Substitutions in a minibinder against a Planctomycetota Rieske protein

The target is the Rieske (2Fe-2S) protein from a Planctomycetota bacterium.

Target sequence: MSDIPAAPTSATPPTPPVEWHPVGNAVDWKDDSGKRIQVGARRIGIYKHAGGWYALKDVCPHAGVPLAQGPVFEGSVMCVGHGWRFSLTSGEWVGGSPGYKVATYPVRLREDGVLEVQV

Starting minibinder: QRVIYLSEEEIKGFENPDDLASFVLFNMRLAAAQGEDLSQFKKELDWMAELYKDDPITKGTVKDKTDLYRYLVRQQ

Here is the predicted structure of the unmutated complex.
Amino acid sequence: MSDIPAAPTSATPPTPPVEWHPVGNAVDWKDDSGKRIQVGARRIGIYKHAGGWYALKDVCPHAGVPLAQGPVFEGSVMCVGHGWRFSLTSGEWVGGSPGYKVATYPVRLREDGVLEVQV
Amino acid sequence: QRVIYLSEEEIKGFENPDDLASFVLFNMRLAAAQGEDLSQFKKELDWMAELYKDDPITKGTVKDKTDLYRYLVRQQ
Repeated sequence: MSDIPAAPTSATPPTPPVEWHPVGNAVDWKDDSGKRIQVGARRIGIYKHAGGWYALKDVCPHAGVPLAQGPVFEGSVMCVGHGWRFSLTSGEWVGGSPGYKVATYPVRLREDGVLEVQV
Repeated sequence: QRVIYLSEEEIKGFENPDDLASFVLFNMRLAAAQGEDLSQFKKELDWMAELYKDDPITKGTVKDKTDLYRYLVRQQ
């Protein structure tokens, strides 16, 4: 019996820095569309809409299905499950009360045409 | 694939509002993709809005789908 394991609370890992991650070439997105992208363990939807770029966690908080498959229009993406719309800017449910929200992330476009997301 | 349109009686007869919402959404998007007239979906959504006026969750998703209806009409 050589060693007692360290207590779990003493081994809490530090919060990793928020970093910019390449997610693909901007030319691969059609207007008013989203694509599901994997960044590490995270699934993120990247959207092209109205001349802007947006990133939302790729899960509908009501139906549990991927979100980026749905229609993109008027600043929102609509989940194909039950038709809930989420704001691309805020992640909030357009149709109703607070408490139904999808996480959002910053997106930027590099000079070489590569999109990056900050997670 | 054939678009399915619902009467007022059929909408009132749906047991589960989430299933109804999914059914209307699917057929509205299909009709739009096929270039069909969308006017019946406005009626369906209005009937759902009245039926679920006291259910804020269902009311909210009907409102969202009514926004999609208007968008799809503008695209035609």

All structures and binding changes here are computed by a model, not measured.

1. The first step applies D18Y+A21I+R29N to binder helix 2, where D18 rests on target H82, A21 grazes that histidine, and R29 lies against target P71. The variant is predicted to bind far more weakly, so the starting design remains the current lead. The model cannot place it reliably; two larger side chains may crowd H82.

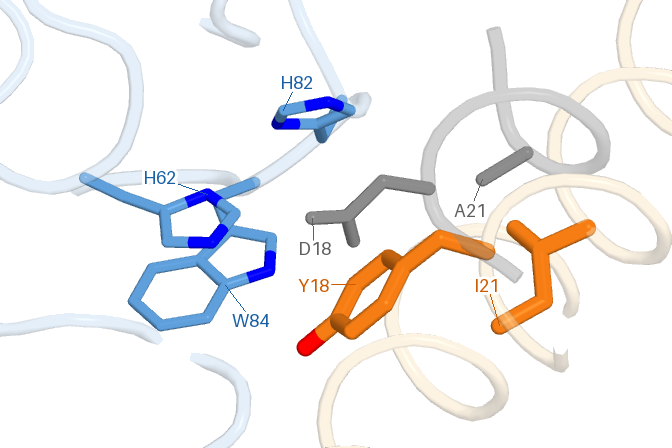
D18Y+A21I near target H62, H82 and W84, with old side chains gray, new ones orange and target residues blue. In every panel, a dashed line is a polar contact in that particular model; the description keeps to bonds found in a majority of the models.

2. A21F+L68F changes the alanine that grazes target H82 and a helix 4 leucine lying on target P71, F73 and M78. The pair is predicted to be very helpful and is carried forward. Both phenylalanines keep their predecessors' partners. Binder T61 gains packing with target W84, while binder S22 loses a hydrogen bond to the target G81 backbone and binder R29 leaves P71. A ring at 68 may cover the nonpolar patch better, though neither substitution is tested alone.

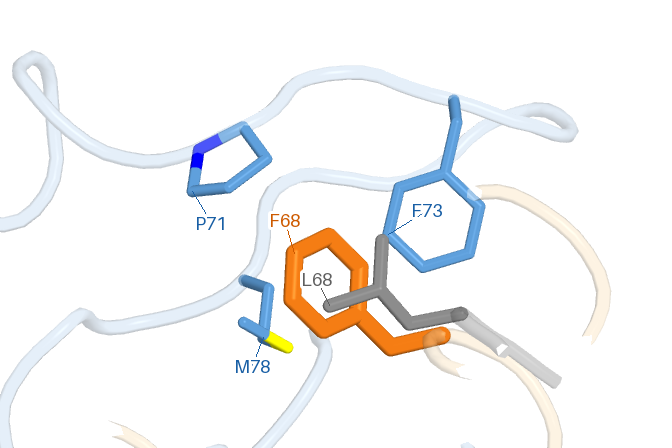
L68F beside target P71, F73 and M78.

3. In R29L+K65R, the original arginine touches target V80 and the lysine hydrogen-bonds to the backbone of target H82. Predicted binding is much weaker, and the current lead stands. No dependable complex emerges, so contacts cannot show which substitution matters.

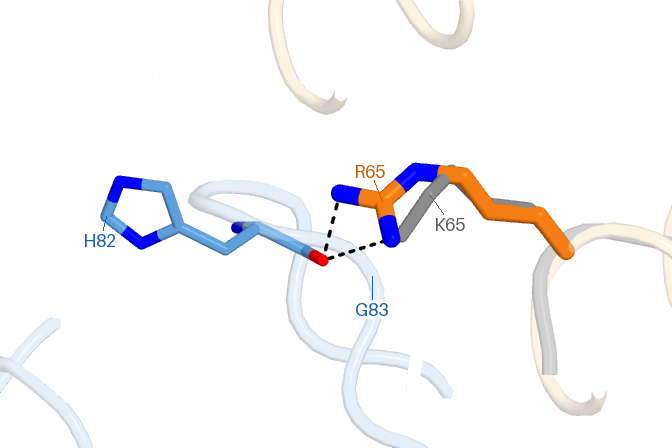
K65R with target H82 and G83.

4. D18E+F26A+V62T lengthens an aspartate that hydrogen-bonds to target H62 and rests on target H82; binder F26 and V62 have no consistent target partner. The step is predicted to be very harmful and is dropped. E18 keeps the hydrogen bond but leans on H62 instead of H82. That shift may be costly, or replacing the two hydrophobic residues may unsettle the binder's own fold.

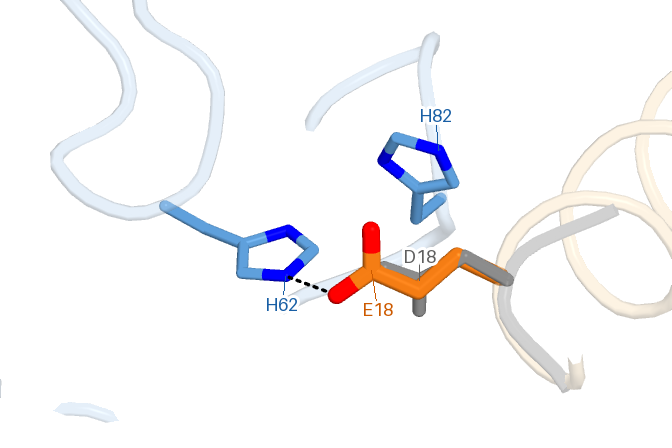
D18E alongside target H62 and H82.

5. Next, F21R+R29K replaces a ring that skims target H82 and an arginine against target V80. This design is predicted to bind much more weakly than the current lead and is not kept. Its position on the target is uncertain, although a new charge at 21 could be poorly accommodated so close to the interface.

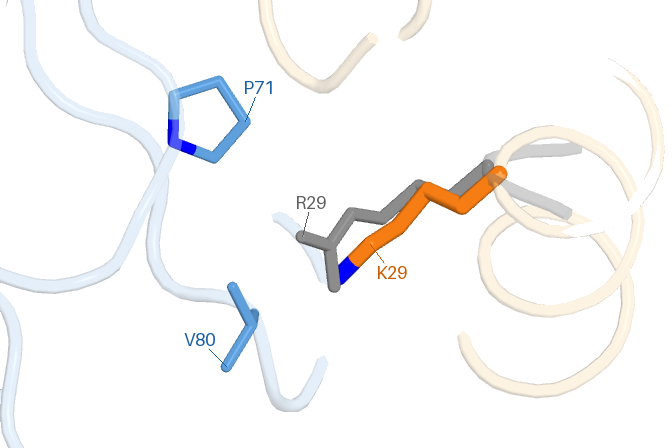
R29K near target P71 and V80, with the variant overlaid on the earlier design's pose.

6. T61M+D64Y+F68L falls entirely on helix 4. T61 touches and hydrogen-bonds to target W84, and F68 covers target P71, F73 and M78. D64 lies against target W84 and R85, hydrogen-bonding to target W93 and the backbone of R85 and G95. The combination is predicted to be strongly harmful, leaving the current lead in place. There is no reliable bound structure, but a bulky tyrosine is unlikely to reproduce the compact carboxylate's hydrogen bonds.

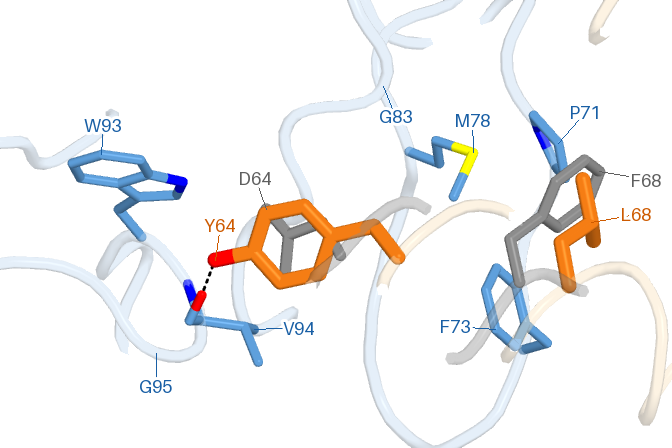
D64Y+F68L among target P71, F73, M78, G83, W93, V94 and G95.

7. With L25V+G60S+D64Q, the residues replaced are a leucine on target M78, V80 and H82, a glycine just reaching target W93 and G95, and the aspartate bonded to target R85, W93 and G95. Far weaker binding is predicted, and the set is discarded. The model settles on no clear arrangement. Valine's shorter reach and glutamine's extra length and missing charge are plausible causes.

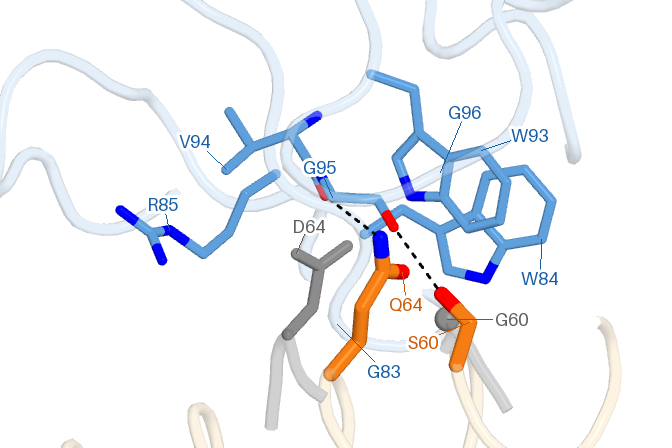
G60S+D64Q by target W84, R85, W93 and G95.

8. D18N+K59R+K65L alters the aspartate meeting target H62 and H82, a lysine with no lasting target contact, and the lysine bonded to the H82 backbone. The result is predicted to bind far more tightly and becomes the current lead. N18 stays on H82 without the H62 hydrogen bond, R59 remains free of the target, and L65 brushes target H82 and G83. Binder I57 also gains contact with target Y100. Removing charges at 18 and 65 may lower the cost of shedding water on binding, but the credit cannot be divided.

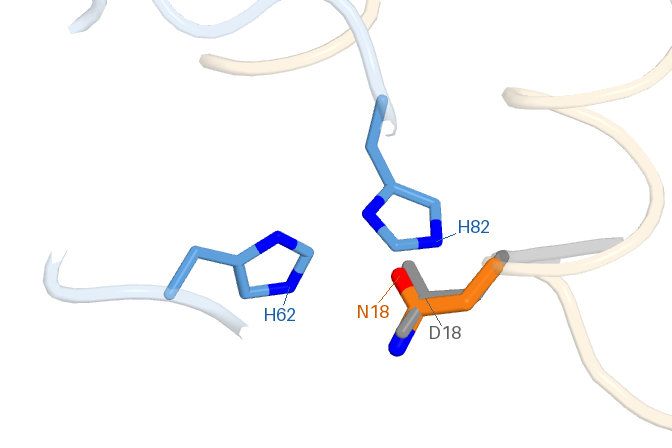
D18N next to target H62 and H82.

9. Before I57L+T61D+K63G, I57 nestles against target W84, W93 and Y100, T61 bonds to W84, and K63 sits near the similarly charged target R85. These substitutions are predicted to be very harmful and are left behind. The complex is too uncertain to interpret. A carboxylate beside the aromatic residues, or a helix-weakening glycine, could outweigh any relief of repulsion.

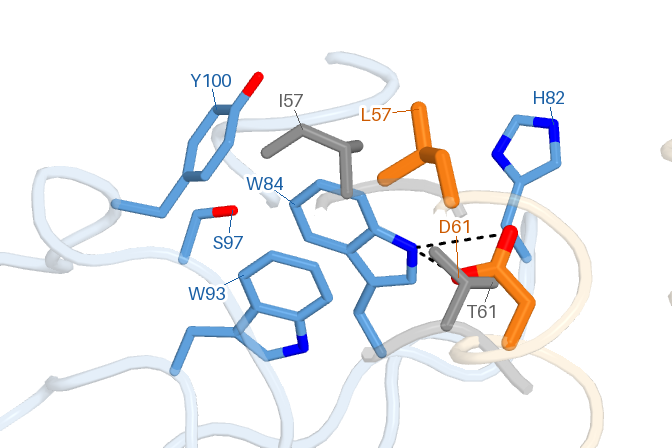
I57L+T61D with target H82, W84, W93, S97 and Y100.

10. N18L+D64E exchanges the asparagine on target H82 and the aspartate hydrogen-bonded to target R85, W93 and G95. The variant is predicted to bind much more weakly, so the current lead holds. L18 still touches H82. E64 forms a salt bridge with R85 but loses the aspartate's hydrogen bonds, and binder I57 comes off target W84 and W93. Helix 2 contacts also shift, with binder S22 and R29 bonding to the target backbone and L25 leaving H82. One extra methylene at 64 probably disrupts a close fit that the new contacts cannot replace.

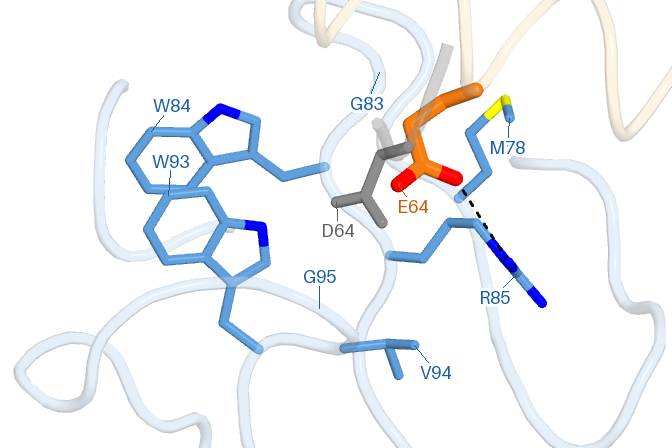
D64E amid target W84, R85, W93 and G95.

11. N18Q+K63E extends the amide resting on target H82 and reverses the charge near target R85. Predicted binding weakens sharply, and neither substitution is kept. Q18 only skims target H62 and H82, while E63 grazes target G95 and forms no salt bridge. Binder L25 loses target M78, and binder D64 loses its packing with target W84. The longer amide may disturb how the helices sit.

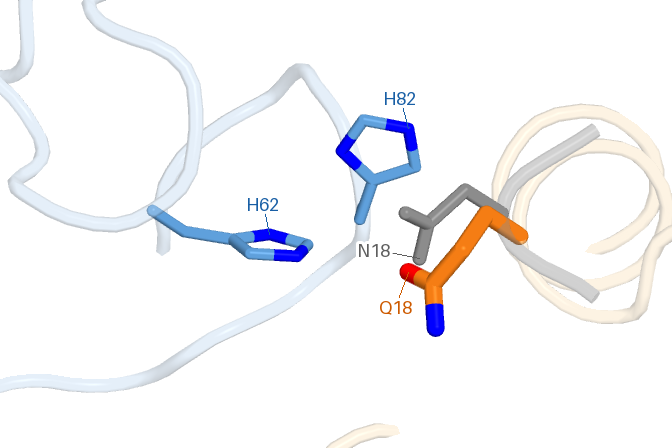
N18Q beside target H62 and H82.

12. G60W+Y71F acts on the glycine at the edge of target W93 and G95 and the tyrosine against target F73. The step is predicted to be harmful, and the current lead is unchanged. W60 spreads over target W93, G95 and G96, and F71 retains F73. However, binder I57 loses target Y100, and binder K63 moves away from target R85. The added bulk may displace neighbouring contacts, though the missing hydroxyl could also matter.

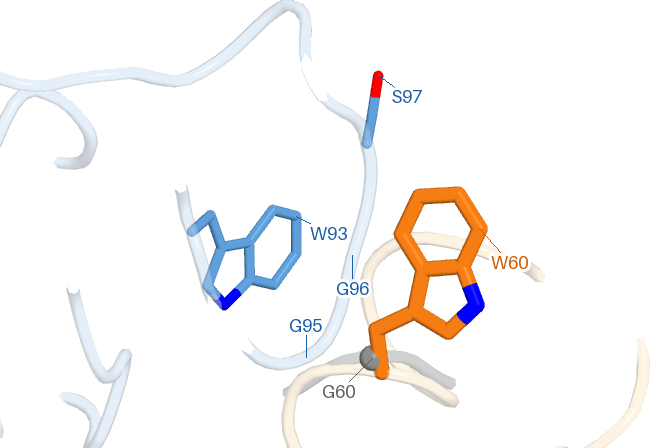
G60W near target W93, G95, G96 and S97.

13. N18S+Y71V shrinks the residues that rest on target H82 and F73, respectively. The pair is predicted to bind far more weakly and is set aside. S18 hardly reaches H82, and binder L25 loses that histidine too, while V71 touches target F73 and E74. Thinner coverage of H82 is a likely cause, perhaps compounded by losing the ring at 71.

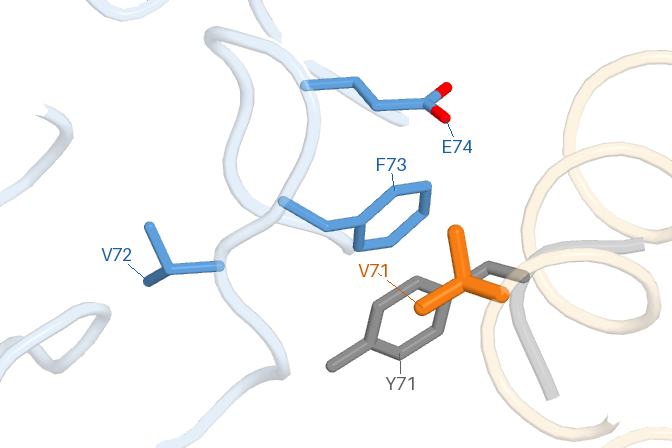
Y71V with target V72, F73 and E74.

14. In L25A+L65F, the first leucine spans target M78, V80 and H82, and the second lightly meets target H82 and G83. A large loss of binding is predicted, so both leucines stay. A25 has no stable target contact, F65 reaches M78, H82 and G83, and binder S22 gains a hydrogen bond to H82. Added packing from helix 4 apparently does not make up for the lost leucine on helix 2.

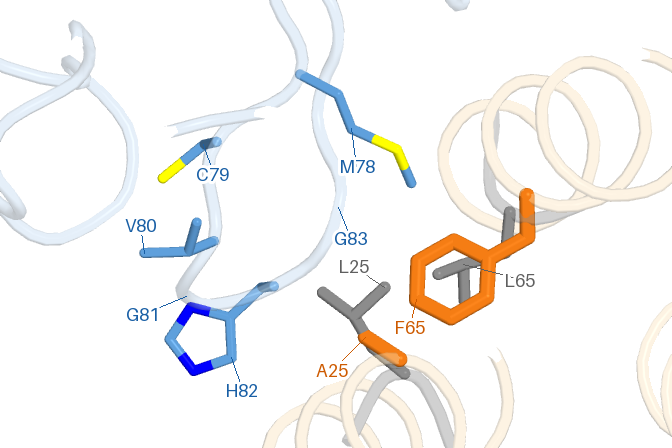
L25A+L65F along the target segment from M78 to G83.

15. R29V+Y71W+R74H replaces residues that touch target V80, rest on target F73 and form a salt bridge with target E74, respectively. The step is predicted to be harmless, with binding about the same, and the current lead is retained. W71 keeps F73, whereas V29 and H74 make no consistent target contact. Both arginines thus seem dispensable, unless the tryptophan offsets their loss.

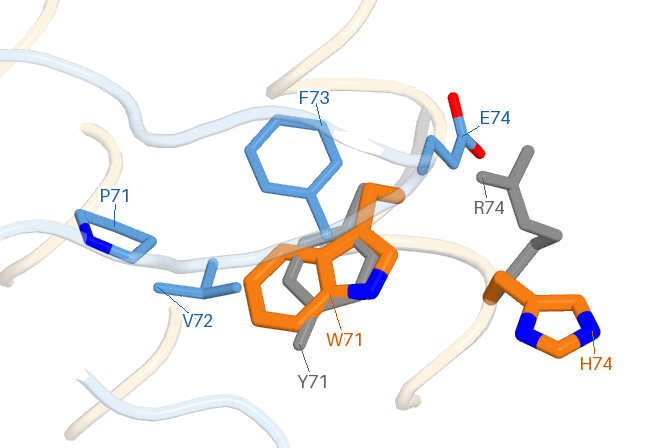
Y71W+R74H by target P71, V72, F73 and E74.

16. N18D+T58L+K63E changes the asparagine on target H82, a threonine with no regular target partner, and the lysine near target R85. This variant is predicted to bind more weakly and is not adopted. D18 keeps H82 and regains the hydrogen bond to target H62, L58 stays off the target, and E63 just reaches target G95. The contacts do not explain the decline, although it fits a cost for placing charge at 18.

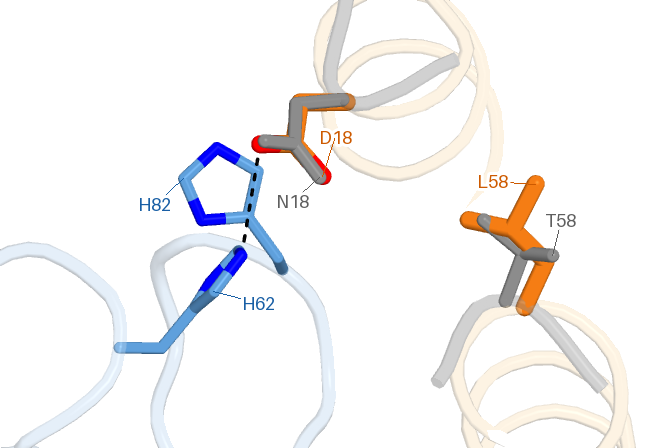
N18D+T58L, shown with target H62 and H82.

The best design overall comes from step 8 and carries D18N+A21F+K59R+K65L+L68F. It is predicted to bind far more tightly than the starting design, with a confidently modelled interface.

Final sequence: QRVIYLSEEEIKGFENPNDLFSFVLFNMRLAAAQGEDLSQFKKELDWMAELYKDDPITRGTVKDLTDFYRYLVRQQ

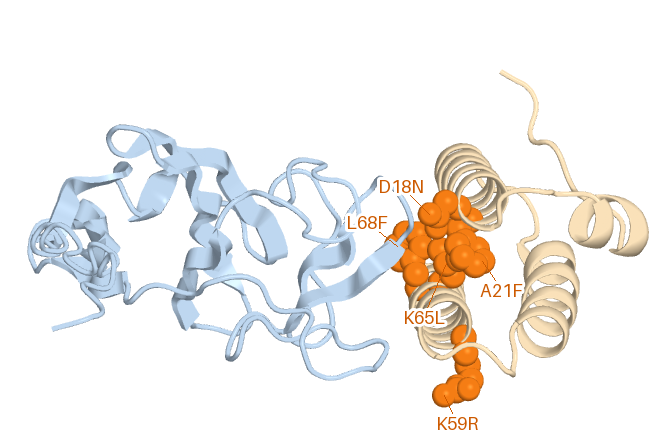
The whole final complex, with the target pale blue, the binder pale orange and side chains that differ from the start as orange spheres.

The predictions favor nonpolar packing around a compact polar anchor, although every step combines substitutions, so single-position preferences remain inferences. The anchor is binder D64, hydrogen-bonded to target W93 and the backbone of R85 and G95, supported by binder T61 on target W84. Around it, the favored binder residues are L25 across target M78, V80 and H82, I57 against target W84, W93 and Y100, and F68 on target P71, F73 and M78. An aromatic at binder 71 suits target F73, and asparagine at 18, together with leucine at 65, fares best near target H82. The binder arginines at 29 and 74 look more open to change.

The predictions argue against lengthening binder D64, shrinking L25, replacing T61, enlarging G60, or making the side chain at 18 longer or shorter. A new salt bridge or extra packing is not expected to help when existing core contacts are lost with it.